Reading a minibinder interface on a CASTOR ACT domain

The surface this binder covers is mostly beta sheet: an exposed strand near the end of the target chain, an adjoining patch formed largely by the start of the chain, and an arginine from a nearby helix. The target is a bacterial CASTOR ACT domain-containing protein, possibly just one domain of it, and the binder is a 74-residue minibinder.

Target sequence: MKLHLMGHPQDLAIVRLDPDTTPDWDFRVGPFATITWTDTETSVVTLAAAVPPGLRTEGPFRAVEVAGPLEFGMYGVMAQILGPLVDARISVLAMSTFDTDWILVQSHELEAAAQAWRRGGLIYTATTLFGSTA

Starting binder: NPDPIYTGTVDLTEIKDPNLSKTATYISQGDLAYFFFELDGLKVMIEVDALDPDDDELKRQVIRDEVAEYRRNQ

Here is the predicted structure of the unmutated complex.
Amino acid sequence: MKLHLMGHPQDLAIVRLDPDTTPDWDFRVGPFATITWTDTETSVVTLAAAVPPGLRTEGPFRAVEVAGPLEFGMYGVMAQILGPLVDARISVLAMSTFDTDWILVQSHELEAAAQAWRRGGLIYTATTLFGSTA
Amino acid sequence: NPDPIYTGTVDLTEIKDPNLSKTATYISQGDLAYFFFELDGLKVMIEVDALDPDDDELKRQVIRDEVAEYRRNQ
Repeated sequence: MKLHLMGHPQDLAIVRLDPDTTPDWDFRVGPFATITWTDTETSVVTLAAAVPPGLRTEGPFRAVEVAGPLEFGMYGVMAQILGPLVDARISVLAMSTFDTDWILVQSHELEAAAQAWRRGGLIYTATTLFGSTA
Repeated sequence: NPDPIYTGTVDLTEIKDPNLSKTATYISQGDLAYFFFELDGLKVMIEVDALDPDDDELKRQVIRDEVAEYRRNQ
């Protein structure tokens, strides 16, 4: 059994809002979305296509999901995921949820990231679903 | 000389999903491979780095993980 990473095809963006701001659009869309509050900012990760024009954004990013669920308190999984990317000098945003870990990479670096993971002994997949035609 | 094409069939019945096809087609050439199967009436294609063509358990692990994720997001 090898650690399995699943790439999502949607472009995401990171949006910076003023502190104590609630987004006024539906940001809980796409394969992965977050809202994080700090003393200095409200930060939102969401589907890039859903972001209203005129907001401060960075991107695009692609989300990579660790096939889960992973037990809370496990370690070494993230090191296995991030180590190959450090060697390849690929910058990431890494986030853990209750069920599993998520990695964001710049969309243009995803192919290089996938190659680094495969060389590191991980499985990387990209999946396409087609409509019901038969 | 292009790289050889490998084609094989993967038995999915152990995954025990009522709307999953019983088999998948695995096709590889060079460094890339693809799985083709059906789930909930949808055709599914998975692109992956080419796997050991004789490691059926690894092939099933890939599909099992993808089916589990699809079901988690239902």

In the starting model, the binder's fourth strand runs alongside the target's exposed strand, with binder Lys43, Met45 and Glu47 making backbone hydrogen bonds to target Phe130, Thr128 and Ala126, respectively. The binder's helix lies across the adjoining face, over target His4, Met6, Ile123 and their neighbours.

Each round makes one edit to the parent, meaning the best design so far. Every gain, loss and neutral effect described here is a computational estimate, and the structures too are computed rather than measured.

Round 1. What does V62N do in the binder's helix?

Result: Predicted binding is reduced. In the parent, binder Val62 rests against target Ile123, a pairing of two hydrophobic side chains. The variant cannot be placed on the target with confidence, so its contacts are unknown, but a polar amide is probably a poor partner for isoleucine.

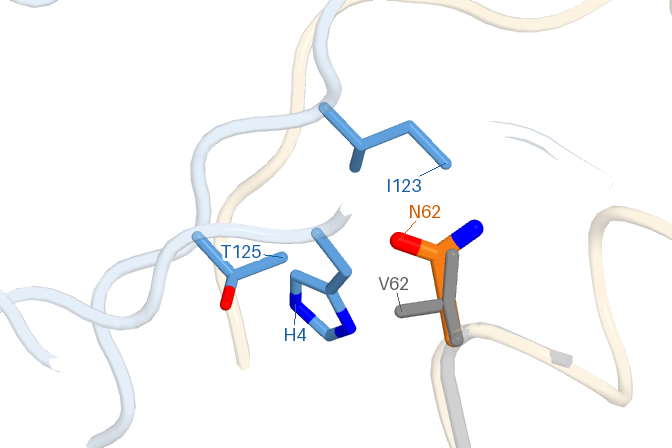
V62N is laid onto the parent's pose, with the old side chain in gray, the new one in orange, and target His4, Ile123 and Thr125 in blue. Dashes in these pictures mark polar contacts in a single prediction; the text goes by what most predictions agree on, which may be fewer bonds.

Round 2. How does L58F, a turn earlier in the helix, compare with the parent?

Result: Predicted binding is weaker. Binder Leu58 also touches target Ile123, and the phenylalanine variant has no reliable modelled position. Both side chains are hydrophobic, which suggests that size or shape matters here as well.

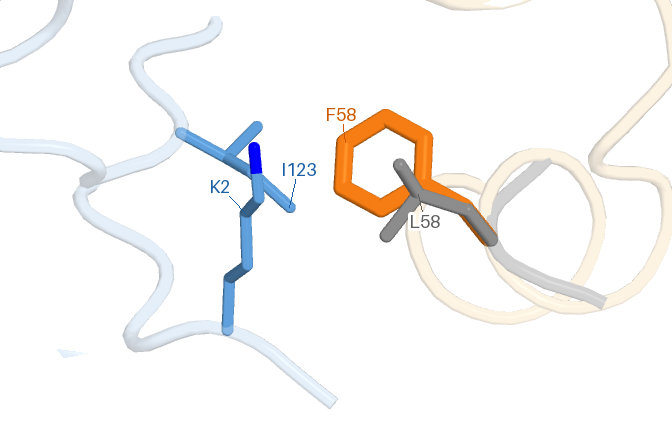
L58F is overlaid on the parent's pose beside target Lys2 and Ile123.

Round 3. What happens when D65E lengthens an acidic side chain on the helix?

Result: The edit reduces predicted binding. Binder Asp65 hydrogen-bonds to target His4 and sits against both it and Ala67. Glutamate keeps the charge but carries it farther out, which may spoil that geometry, although the variant's complex is too uncertain to show this.

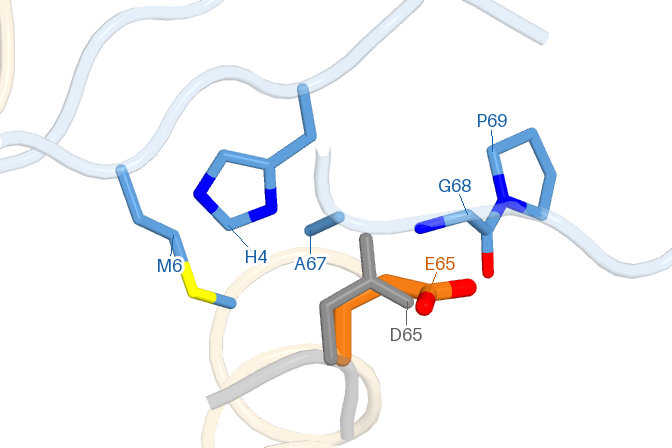
D65E is shown with target His4, Met6, Ala67, Gly68 and Pro69.

Round 4. What does I46Q do on the binder's pairing strand?

Result: Predicted binding is weaker than the parent's. Binder Ile46 lies against target Thr125 and Thr127, and no dependable arrangement emerges with glutamine. Threonine carries a methyl group as well as a hydroxyl, so this patch may suit a compact, branched hydrocarbon better than a flexible amide.

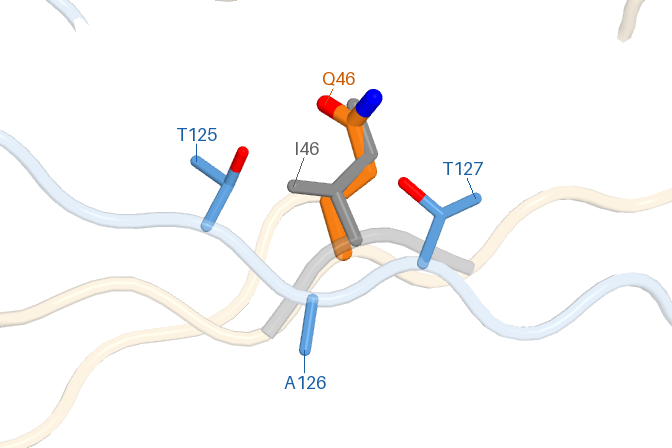
I46Q appears opposite target Thr125, Ala126 and Thr127.

Round 5. How does the same strand respond to V44D?

Result: Predicted binding is reduced. Binder Val44 contacts target Leu129 in the parent, while the variant's placement is unresolved. Aspartate would put a charge beside a hydrophobic side chain, and it generally favors strands less than valine does. Either could contribute.

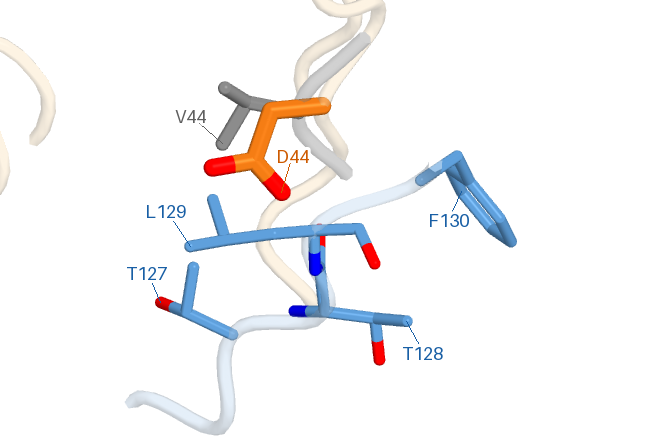
V44D is superimposed on the parent's pose near target Thr127, Thr128, Leu129 and Phe130.

Round 6. What about I46L, which exchanges isoleucine for its isomer?

Result: Leucine gives weaker predicted binding. The model offers no trustworthy picture of what replaces the contact between binder Ile46 and target Thr125 and Thr127. Since glutamine and leucine both fall short, polarity cannot be the whole explanation. Isoleucine branches at the beta carbon, right beside the backbone, and that shape may support both the strand and the fit.

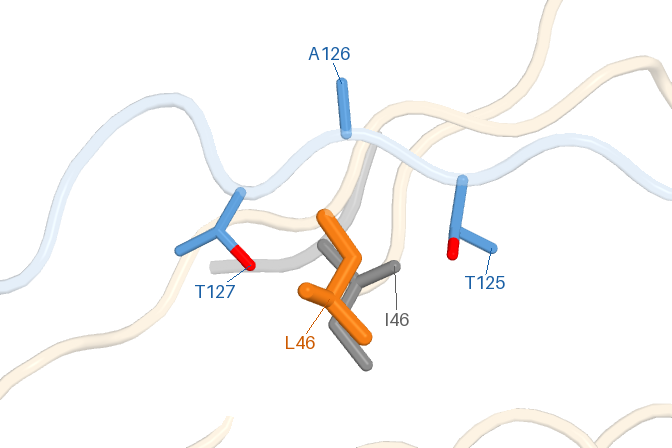
I46L is drawn with target Thr125, Ala126 and Thr127.

Round 7. What follows when D65Y puts an aromatic ring on the helix?

Result: Predicted binding is essentially unchanged, and the starting design remains the parent. Binder Tyr65 still touches target His4, but loses the hydrogen bond to it and the contact with Ala67. Elsewhere, binder Leu58 leaves target Ile123, and binder Gln61 loses a hydrogen bond to the backbone of target Lys2. The contacts do not explain why these losses cost so little.

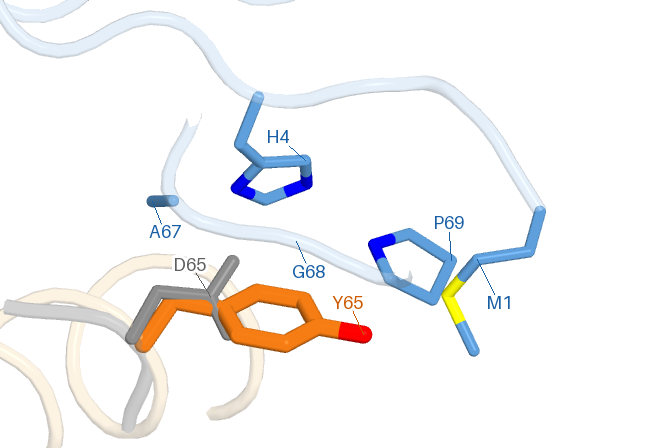
D65Y is shown among target Met1, His4, Ala67, Gly68 and Pro69.

Round 8. What does E69M do farther along the helix?

Result: Predicted binding is improved, and E69M is carried forward. Binder Glu69 lies against target Met6 but also close to target Glu65, another negative charge. Methionine keeps the Met6 contact, reaches target His8 and removes the like-charge pairing.

Other contacts shift too. Binder Arg72 forms a salt bridge with target Glu65 and binder Val62 now meets target His4, while binder Gln61 loses its hydrogen bond to the target Lys2 backbone. Less repulsion and a better hydrophobic fit probably both help.

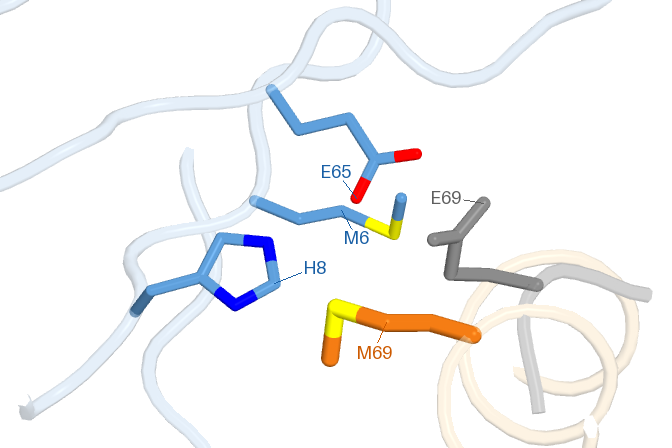
E69M is pictured with target Met6, His8 and Glu65.

Round 9. What is the effect of shortening a helix side chain with E66D?

Result: Predicted binding is about the same, so the parent keeps Glu66. That glutamate touches target His4 and Met6 and hydrogen-bonds to Thr125 and Thr127. Aspartate preserves the threonine bonds and the Met6 contact, sits against Thr125 and now hydrogen-bonds to His4. Either acid seems able to satisfy the target's hydroxyl groups.

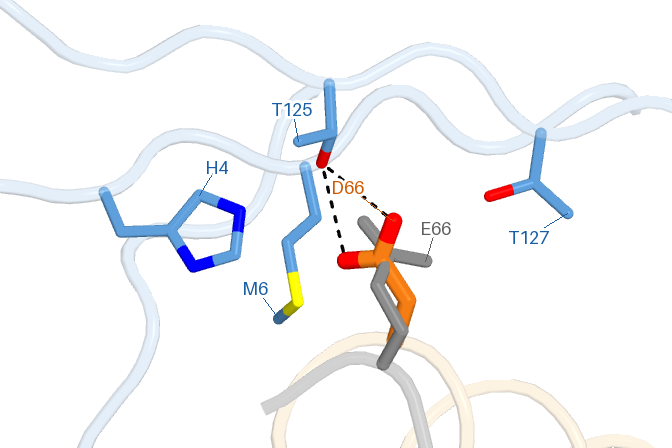
E66D appears with target His4, Met6, Thr125 and Thr127.

Round 10. How does the design fare with L58P?

Result: Predicted binding is much weaker. The edit removes the binder leucine that leans on target Ile123, and no convincing complex is modelled. Proline lacks a backbone amide hydrogen and restricts the chain's geometry, so it may disturb the helix as well as give up the leucine's fit.

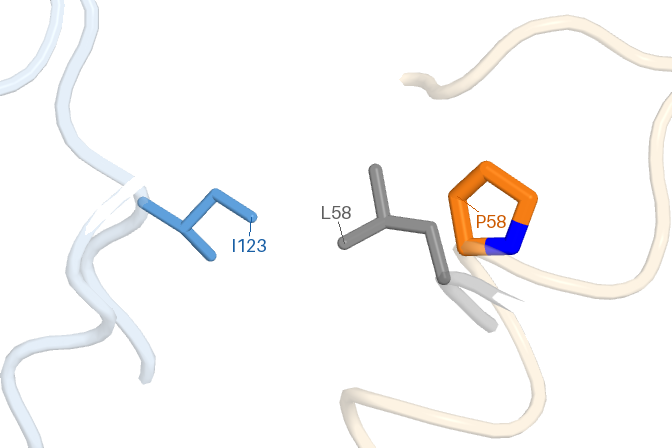
L58P is shown next to target Ile123.

Round 11. What happens when D65R reverses a charge on the helix?

Result: The reversal reduces predicted binding. Binder Arg65 remains against target His4 and Ala67, but the hydrogen bond to His4 is gone. Arginine cannot accept a hydrogen bond as aspartate does. That may contribute, though tyrosine loses the same bond in round 7 with little effect, so arginine's charge or length may also matter.

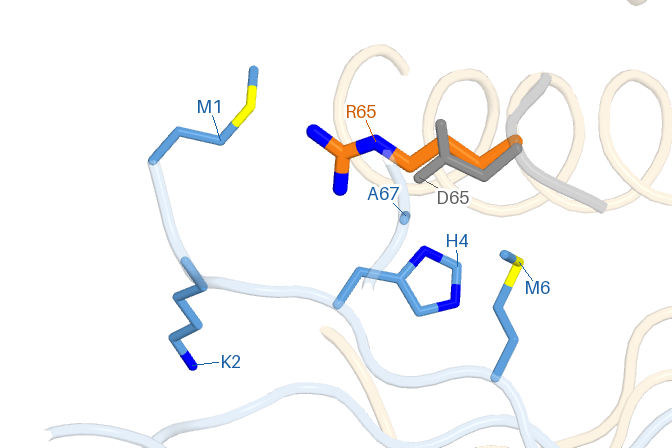
D65R is drawn among target Met1, Lys2, His4, Met6 and Ala67.

Round 12. What does K43H do on the pairing strand?

Result: Predicted binding is stronger, and the parent becomes E69M+K43H. Binder Lys43 pairs with the backbone of target Phe130 and rests against that residue. Histidine retains both interactions and also touches target Gly131 and Thr133. Its compact ring plausibly gives the target's tail a better surface to settle on than a flexible lysine does.

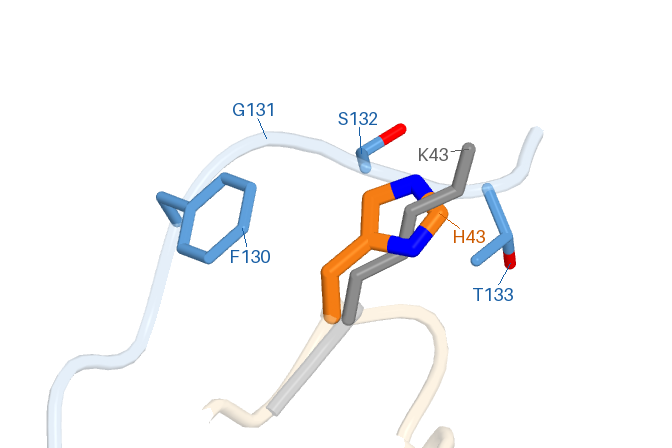
K43H is shown beside target Phe130, Gly131, Ser132 and Thr133.

Round 13. How does V44L, adding one carbon at the next position, compare?

Result: Predicted binding is greatly reduced. Binder Leu44 touches target Leu129 just as valine does, so the contacts alone do not account for the drop. Together with V44D, the result suggests that this position favors valine's small, beta-branched shape, and that being hydrophobic is not enough.

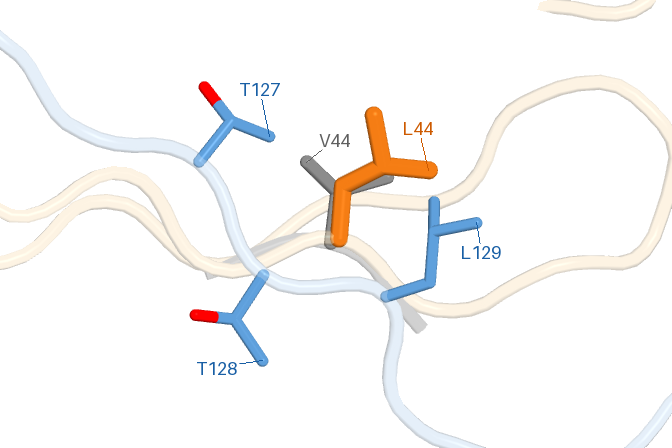
V44L appears across from target Thr127, Thr128 and Leu129.

Round 14. What comes of D49Q at the far end of the pairing strand?

Result: Predicted binding is much stronger, making E69M+K43H+D49Q the parent. Binder Asp49 forms a salt bridge with target Arg118. Glutamine gives up that bridge but stays against the arginine, and it hydrogen-bonds to the backbone of target Leu122 and Tyr124. Its longer side chain ends in an amide that can both donate and accept hydrogen bonds, a good match for exposed backbone.

Meanwhile, binder Glu47 gains a salt bridge and a backbone hydrogen bond with target Arg118. The likely benefit is that the interface adds hydrogen bonds while the arginine still has an acidic partner.

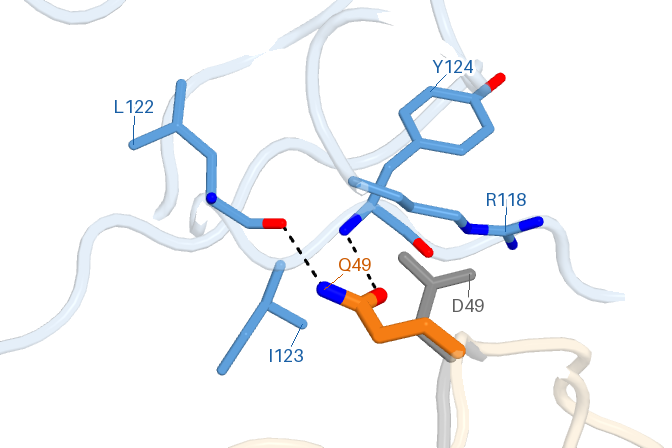
D49Q is pictured with target Arg118, Leu122, Ile123 and Tyr124.

Round 15. What does E38V do on the binder's third strand?

Result: The edit leaves predicted binding roughly unchanged and is not kept. Binder Glu38 touches target Thr133, whereas valine makes no consistent contact with the target. Binder His43 also loses touch with target Gly131. These peripheral contacts may be worth little, or valine's preference for strands may offset their loss.

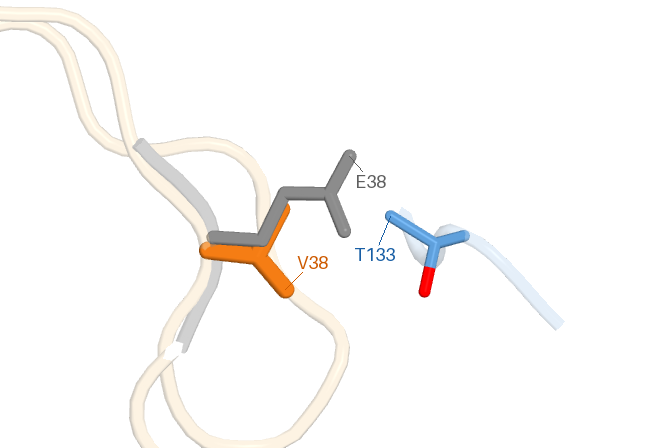
E38V is shown with target Thr133.

Round 16. What is the effect of E47I within the pairing strand?

Result: Predicted binding is weaker. Binder Ile47 maintains the backbone pairing with target Ala126 but loses glutamate's salt bridge and backbone hydrogen bond to target Arg118. Binder Leu42 also comes away from target Leu129. Isoleucine generally suits strands, so the lost link to the arginine is a likely cause.

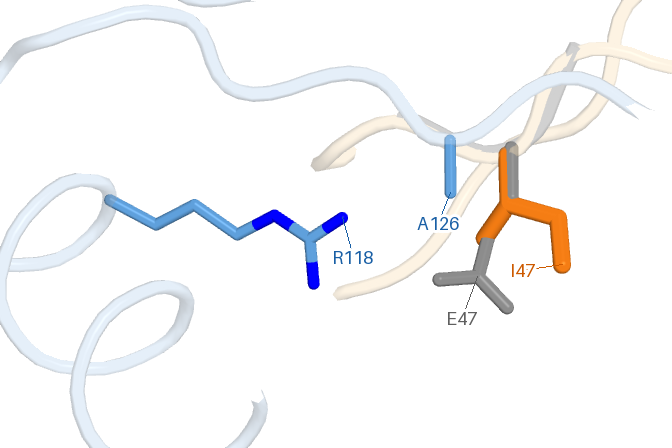
E47I is drawn beside target Arg118 and Ala126.

Round 17. How does the helix respond to D65F?

Result: Predicted binding is sharply reduced. Binder Phe65 contacts target His4 and Ala67 without aspartate's hydrogen bond, and binder Glu66 loses its contact with His4. Tyrosine, which differs only by a hydroxyl, is neutral in round 7. Some polarity may help here, but the two rings are tested in different parents, and the contacts leave the gap unexplained.

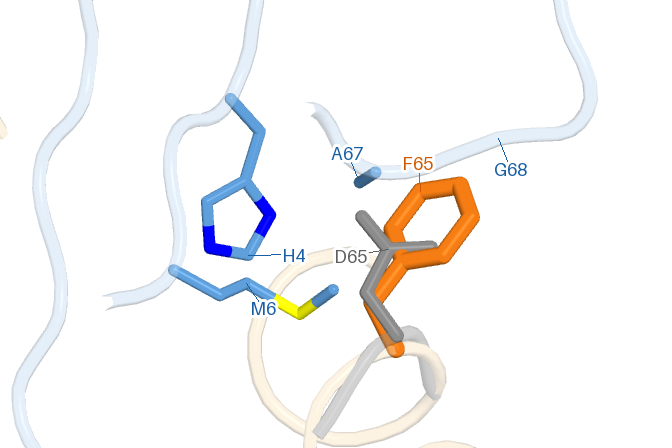
D65F appears with target His4, Met6, Ala67 and Gly68.

Round 18. What does L42F do at the beginning of the pairing strand?

Result: Predicted binding is effectively unchanged, and the parent retains Leu42. Leucine and phenylalanine both lie against target Leu129. This end of the binder strand seems to have room for a larger hydrophobic group without rewarding it.

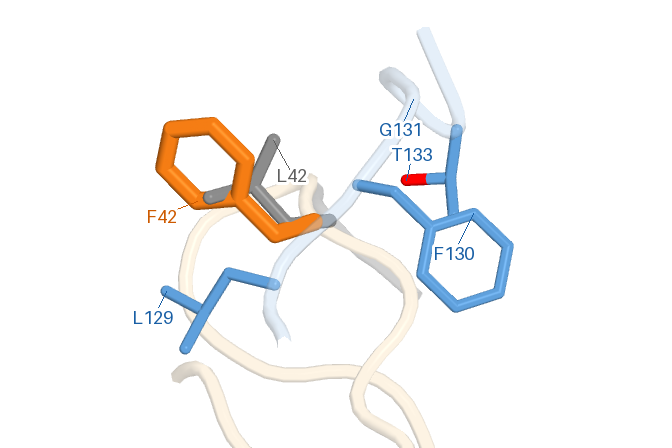
L42F is shown near target Leu129, Phe130, Gly131 and Thr133.

Round 19. What happens when V62E adds a charge to the helix?

Result: Predicted binding is far weaker. In this parent, binder Val62 nestles against target His4 and Ile123, and the glutamate variant cannot be reliably positioned. Burying a charge there would probably be costly. Along with V62N, this points to a preference for a small hydrophobic residue.

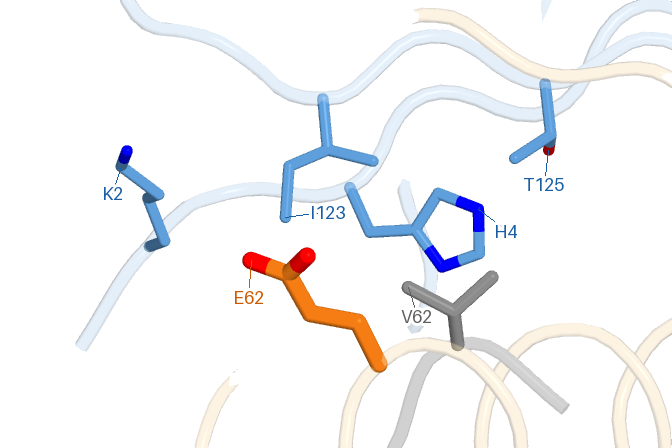
V62E is laid onto the parent's pose with target Lys2, His4, Ile123 and Thr125.

The highest-ranked design in the series is E69M+K43H+D49Q. Its predicted binding is much stronger than that of the starting design, and its interface is modelled with confidence.

Final binder: NPDPIYTGTVDLTEIKDPNLSKTATYISQGDLAYFFFELDGLHVMIEVQALDPDDDELKRQVIRDEVAMYRRNQ

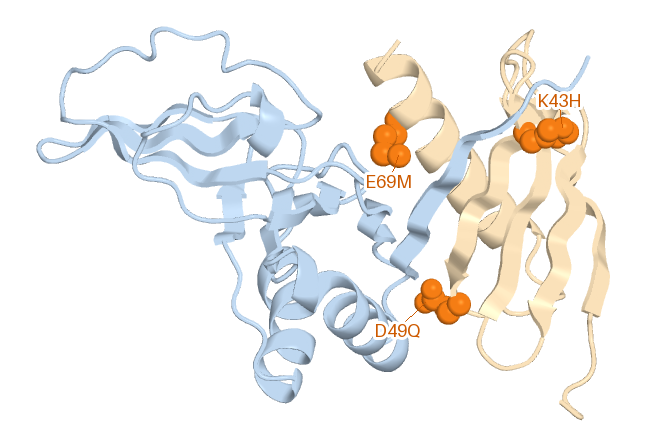
The whole final complex shows the target in pale blue and the binder in pale orange, with the side chains changed by E69M+K43H+D49Q as orange spheres.

For this target, the predictions favor a binder strand that pairs with the backbone of target Ala126, Thr128 and Phe130 and presents beta-branched hydrophobic side chains: binder Val44 against target Leu129, and binder Ile46 against target Thr125 and Thr127. Toward the ends of that strand they favor polar residues, with binder His43 against the target's tail, Gln49 reaching the backbone of target Leu122 and Tyr124, and an acid at binder position 47 for target Arg118.

On the binder's helix, they favor aliphatic Leu58 and Val62 over target Ile123, and either acid at position 66 for the target threonines. Uncharged Met69 suits target Met6 and His8, with binder Arg72 pairing with target Glu65. At binder position 65, nothing tried surpasses the aspartate that hydrogen-bonds to target His4, and only tyrosine matches it. Binder positions 38 and 42 each tolerate the one alternative tested.

The predictions disfavor an acid facing target Glu65, polar or charged replacements at binder positions 44, 46 and 62, phenylalanine or proline at 58, and glutamate, arginine or phenylalanine at 65. They also argue against treating hydrophobic residues as interchangeable, since even leucine at binder position 44 or 46 weakens predicted binding.